# A helical minibinder against a Bacillus DUF3168 protein

A phenylalanine on a loop, followed directly by two aspartates, is the landmark of this site on a DUF3168 domain-containing protein from Bacillus. Around it, hydrophobic side chains mix with largely acidic loops.

Target sequence: MKYMAYVEKIDELIEEAVTININGVVFTGFSTICPYKIEEGKSYPVILDITVFDDIEINEGIDGVKNLKKMDNSFKYRISGILNRWFIDAGIIIIDEDEIFLEHSEYFNKYVEIEVDRINIEFVKES

Starting binder: DRQARIQAAINEIQRAIAKIQSVIAKGQNAKPKGKGEEEKFKKIIRRLQKNLRLLQMLLARLQAL

A model of the two together, with the target as the first chain:
Amino acid sequence: MKYMAYVEKIDELIEEAVTININGVVFTGFSTICPYKIEEGKSYPVILDITVFDDIEINEGIDGVKNLKKMDNSFKYRISGILNRWFIDAGIIIIDEDEIFLEHSEYFNKYVEIEVDRINIEFVKES
Amino acid sequence: DRQARIQAAINEIQRAIAKIQSVIAKGQNAKPKGKGEEEKFKKIIRRLQKNLRLLQMLLARLQAL
């Protein structure tokens, strides 16, 4: 799923840390693929995926609220949404490029909370 | 304070690097029980090595500030 992301802030020290706004959903992701120069105050097409350094923690949630919550003073995120094989729907679609969710089919089509080490932002090159 | 922000970023990246290195070491010492599990381990290790290289480059940039 491609989104148009408004770039609100590029971290002064860690330029890979980019705060974006997609339809009112604001979060700070980690950009590891950026084939062009991005600027604050402009919008760009992006794809969002997860980065997990180890095993993923998945817990069945209760309140049904879809959101992204930055954990502490880090780039880790708690993502709350509806999980399936290919993505988590947390109000925006965050894909599972590494096929991590595939092994957790007991949680498919359920509201969950997951913890990821990064939300990865891929800035898509226009062809 | 700028120096405090730089050091906090360094510490966070160093913790991530150490975590990834630990997971890679465990995966390389693991004994897969079949070709399916072996290929899964290889995919995980390759992904982690890519992330490790990116974080090491970031760390070097931060340490040069």

That phenylalanine is the target's F53, and the 65-residue binder meets it with A16 and I20 from helix 1 and L48 from helix 2. Binder residues I6, A9, L58 and L62 cover a second patch at the target's L13 and I14, while basic side chains on helix 2 pair with nearby carboxylates. The structures and binding effects described here may look convincing, but all are computed and none is measured. Each step alters the current lead, the best design so far, and is judged against it.

## The I14 patch and the rim of F53

Step 1 makes L58I on helix 2, where the leucine rests against the target's I14. The variant outperforms the starting design in silico and becomes the current lead. Isoleucine keeps that contact and also reaches the target's E16, while the binder's I13 settles against I14 and its K19 against F53. Branching nearer the backbone probably fits this patch better, even though the binder's E12 loses its salt bridge to the target's R118.

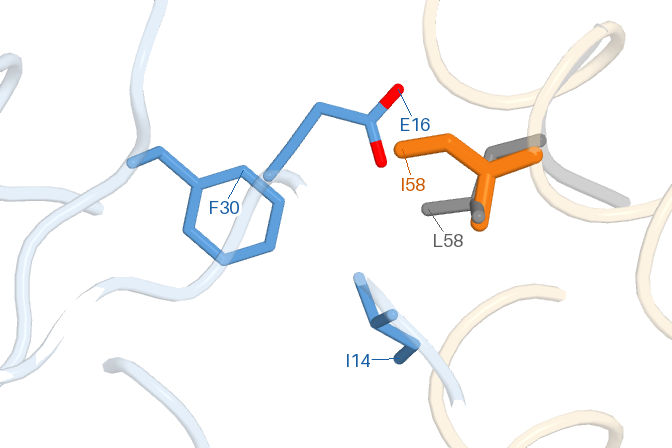
L58I is shown with the old side chain in gray, the new one in orange and target residues I14, E16 and F30 in blue. Only one of the repeated predictions is pictured each time, with dashes for its possible hydrogen bonds; the text follows the consensus of the predictions, so the two can differ.

Step 2 tries V23I, lengthening a helix 1 valine that lies against the target's D54. In silico it underperforms the current lead. The isoleucine touches the target's F53 as well as D54, so the contacts offer no clear explanation, and valine stays.

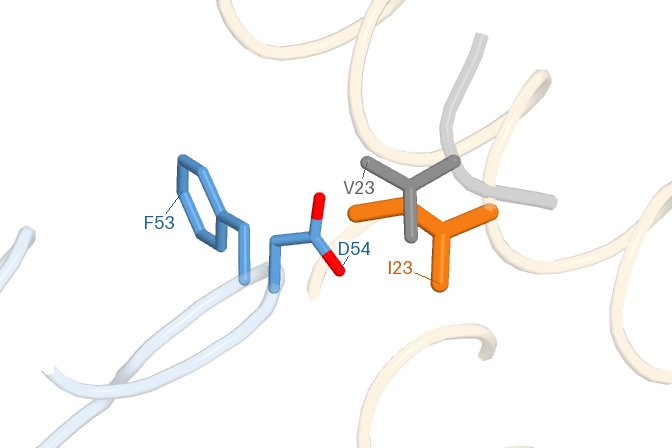
V23I is drawn beside target residues F53 and D54.

In step 3, I58R replaces the isoleucine lying across the target's I14 and E16. This underperforms by a wide margin. The arginine still touches I14 and forms salt bridges with the target's E15 and E16, but the binder's R61 loses its pairing with E16 and its L62 leaves I14. The new charge seems to compete with an existing one while disturbing the hydrophobic packing.

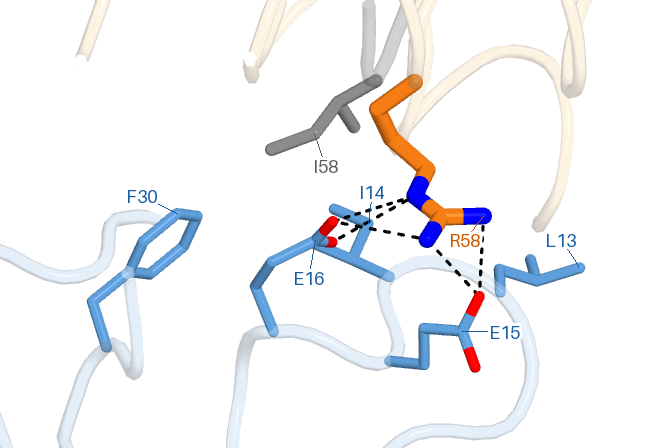
I58R appears with target residues L13, I14, E15, E16 and F30.

Step 4 is I13L, on helix 1, where the isoleucine also touches the target's I14. The result is level with the current lead, and the substitution is not kept. Leucine makes the same contact, suggesting that either aliphatic shape serves here.

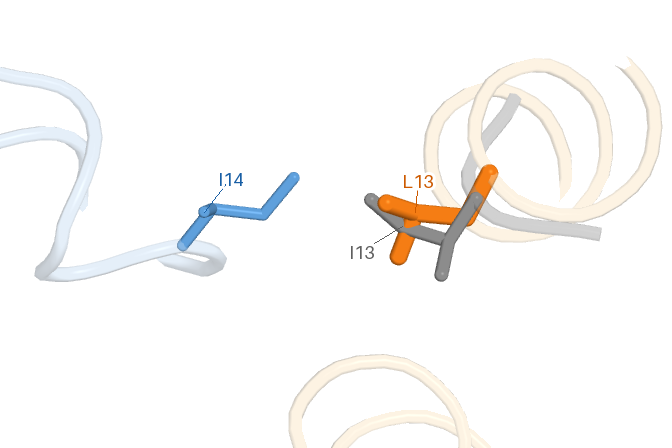
The binder's I13L is shown next to target residue I14.

Step 5 combines V23Y+I58Y, replacing the valine on the target's D54 and the isoleucine on its I14 and E16. The pair underperforms heavily in silico. The binder shifts on the target: Y23 stays with D54, but Y58 trades I14 for the target's F30, and the binder's A9 also leaves I14. A ring may be too bulky at position 58, though either tyrosine could be responsible.

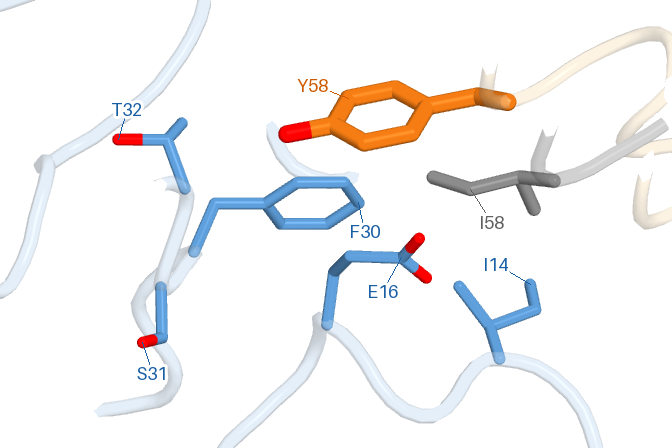
I58Y is drawn among target residues I14, E16, F30, S31 and T32.

## From the F75 loop to the acidic edges

Step 6 introduces A9Q, at a helix 1 alanine that sits against the target's I14. Predicted performance is essentially unchanged, so alanine remains. Glutamine reaches the target's L13 as well as I14; there appears to be room for a longer side chain, but little reward for this one.

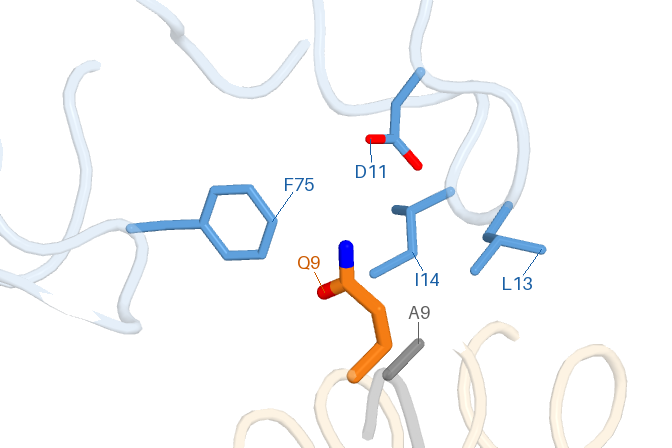
A9Q is shown with target residues D11, L13, I14 and F75.

Step 7 makes E12R+I58L. The binder's E12 lies along the target's S74 and F75, and its I58 covers the target's I14 and E16. Together the substitutions greatly underperform the current lead. The arginine hydrogen-bonds to the target's N73, the leucine touches its I14 and F30, and the binder's A16 comes off F53. Step 1 suggests that returning to leucine accounts for some of the loss, and a positive charge near the target's R118 may add to it.

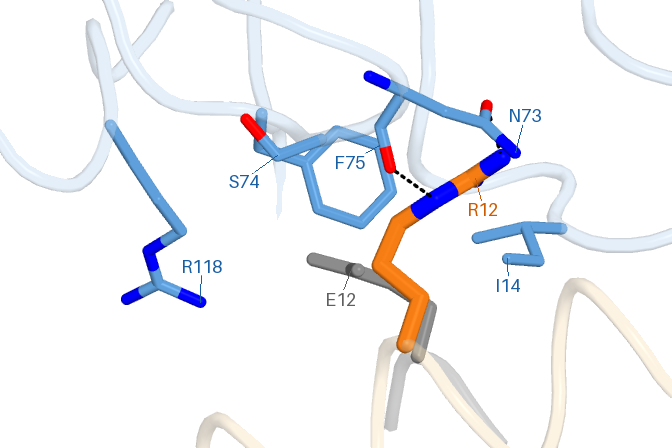
The binder's E12R appears beside target residues N73, S74, F75 and R118.

Step 8 tests A16G+L55F. The alanine rests on the target's F53, while the helix 2 leucine only grazes that ring and the target's R118. The variant ties with the current lead and is set aside. Phenylalanine lies against the target's F30 and R118, and the binder's N51 now engages F53 and R118, but glycine makes no lasting contact. A gain at 55 could be cancelling a loss at 16, since glycine also tends to destabilize helices, but the pair cannot establish that.

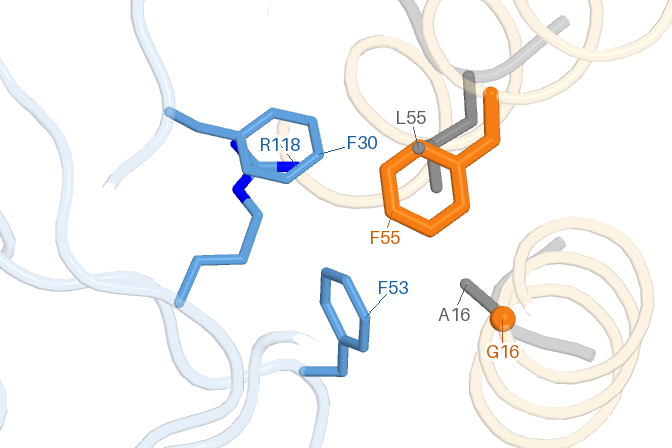
A16G+L55F is shown with target residues F30, F53 and R118.

In step 9, K19I+R47K alters a basic residue on each helix. The lysine touches the target's F53 and pairs with its D54; the arginine pairs with the target's D98 and hydrogen-bonds to the backbone of its V52. In silico this neither outperforms nor underperforms, and the current lead stands. I19 keeps the F53 contact and K47 the salt bridge to D98, so the lost links to D54 and V52 may be dispensable, or offset as the binder's E12 pairs with R118 again.

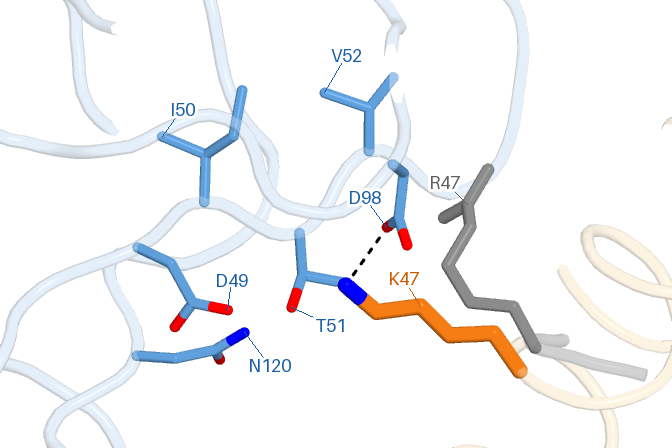
R47K is drawn near target residues T51, V52, D98 and N120.

Step 10 makes K19R+I20M, at helix 1 neighbours that both lean on the target's F53. This variant underperforms severely. Both new side chains still touch the ring, but the arginine pairs with the target's D117 instead of D54 and comes close to its positively charged K76. That repulsion is one plausible cost, and exchanging a compact isoleucine for a flexible methionine is another; their shares cannot be separated.

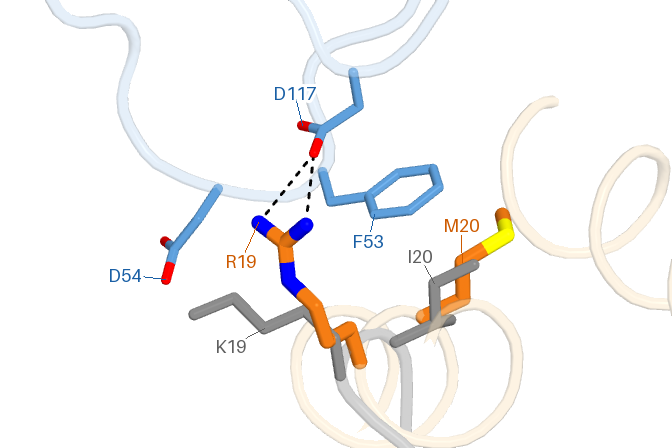
K19R+I20M appears with target residues F53, D54 and D117.

Step 11 is R61K, near the end of helix 2, where the arginine forms salt bridges with the target's E15 and E16. The two designs perform about equally in silico, and arginine is retained. Lysine pairs with the same glutamates, so the positive charge probably matters more than the group that carries it.

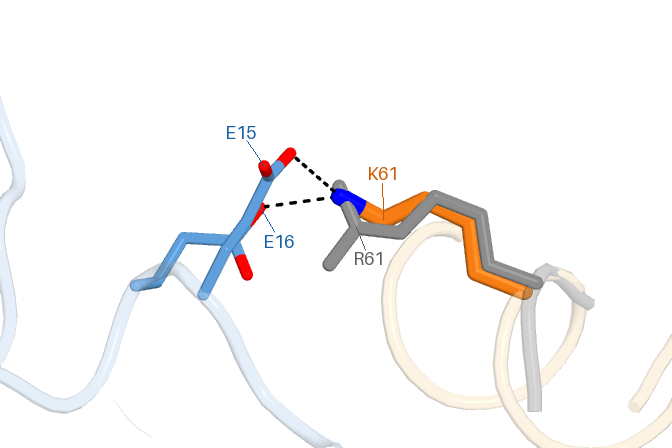
R61K is shown facing target residues E15 and E16.

## The aromatic surface around F30, F53 and F75

Step 12 tries I13W+I20W, replacing the isoleucines on the target's I14 and F53, respectively. The double substitution underperforms by a long way. W13 spreads over the target's I14, F30 and F75, and W20 over its T51 and F53, but the binder's A9 and E12 lose their packing. One or both rings may keep the early part of helix 1 from seating properly.

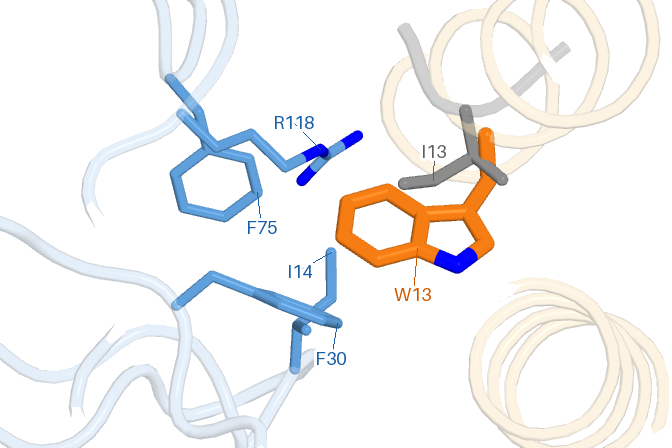
I13W is drawn with target residues I14, F30, F75 and R118.

Step 13 makes L55Y, at the helix 2 leucine that only brushes the target's F53 and R118. It outperforms the current lead in silico and takes its place. The tyrosine sits against the target's F30 and F53 and hydrogen-bonds to R118. The binder's N51 also engages F53 and R118, while its A16 and K19 ease away from F53. Tyrosine likely suits this underfilled spot because it offers a ring to the phenylalanines and a polar group to the arginine.

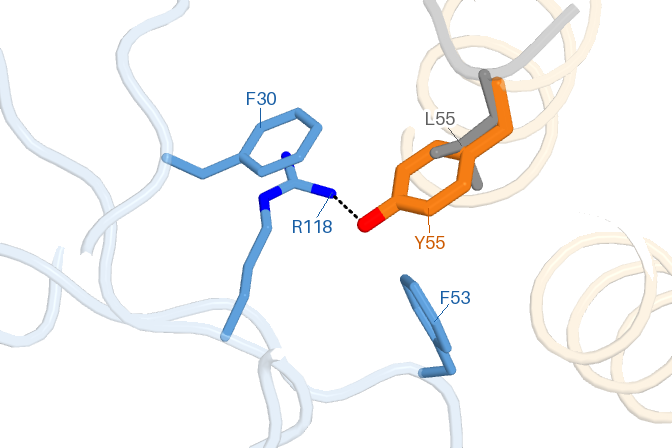
L55Y appears among target residues F30, F53 and R118.

In step 14, N51Y replaces that asparagine, a helical turn away, which touches the target's F53 and hydrogen-bonds to its R118. The variant underperforms and is dropped. Tyrosine lies against the target's T51 and F53 but makes no bond to R118, and the added surface apparently fails to repay the lost polar contact.

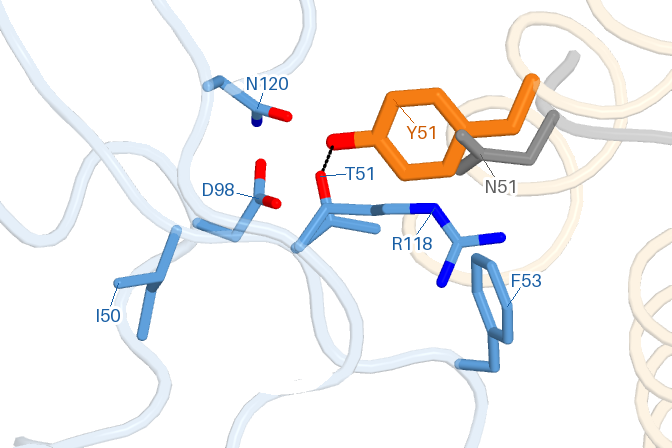
The binder's N51Y is shown with target residues T51, F53, D98 and R118.

Step 15 tests Y55S, exchanging the tyrosine that spans the target's F30, F53 and R118. Serine underperforms in silico, so tyrosine stays. A hydrogen bond to R118 survives, but this position's packing against both phenylalanines is gone, which points to the ring as an important part of the tyrosine's contribution.

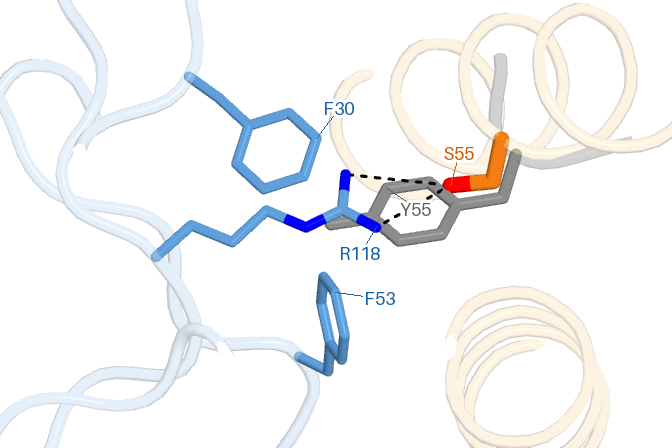
Y55S is drawn beside target residues F30, F53 and R118.

Step 16 combines A16I+G27Y on helix 1. In the current lead the alanine scarcely reaches the target's F53, and the glycine has no consistent partner. The pair outperforms that design in silico, and both substitutions are kept. Isoleucine bridges the target's F53 and F75, while the tyrosine hydrogen-bonds to the target's D55, which also gains a salt bridge from the binder's K26. Better hydrophobic filling, the new polar contacts or both could explain the gain.

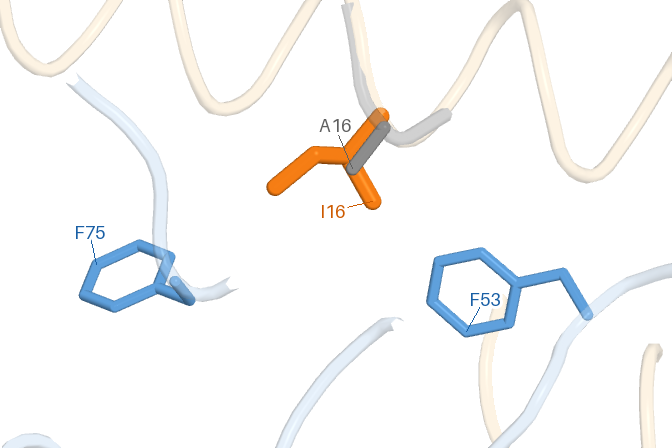
A16I is shown with target residues F53 and F75.

## The interface as a whole

The best design overall carries A16I+G27Y+L55Y+I58 in place of the original A16, G27, L55 and L58. It far outperforms the starting binder in silico, and its interface is predicted with confidence.

Final binder: DRQARIQAAINEIQRIIAKIQSVIAKYQNAKPKGKGEEEKFKKIIRRLQKNLRLYQMILARLQAL

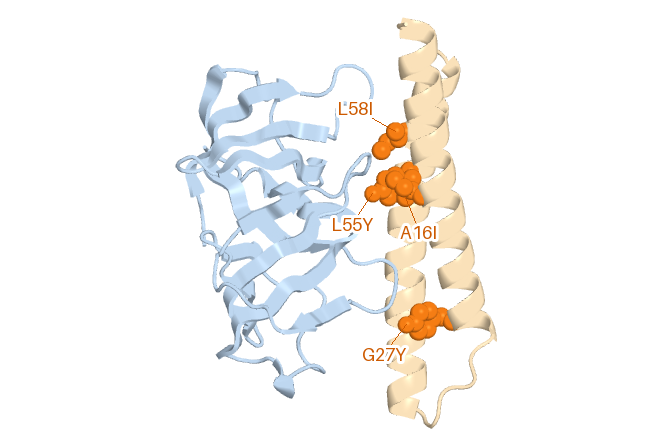
The final complex shows the target in pale blue and the binder in pale orange, with side chains that differ from the start as orange spheres.

The predictions favor a binder that covers both hydrophobic patches with medium-sized aliphatic side chains: binder positions 16, 20 and 48 around the target's F53, and positions 6, 13, 58 and 62 over its L13 and I14, with isoleucine preferred at 58. Between the patches, they favor tyrosine at binder position 55 to meet the target's F30, F53 and R118, and asparagine at 51 to hydrogen-bond to that arginine.

At the edges, the modelled interface answers the target's acidic loops with basic residues at binder positions 26, 40, 47 and 61, and with a hydrogen-bonding tyrosine at 27, although that is tested only alongside A16I. The substitutions to avoid are arginine at 58, isoleucine at 23, tyrosine at 51 and serine at 55. Large rings at 13, 20, 23 and 58, arginine at 12 or 19, and methionine at 20 are also suspect, on the weaker evidence of paired substitutions.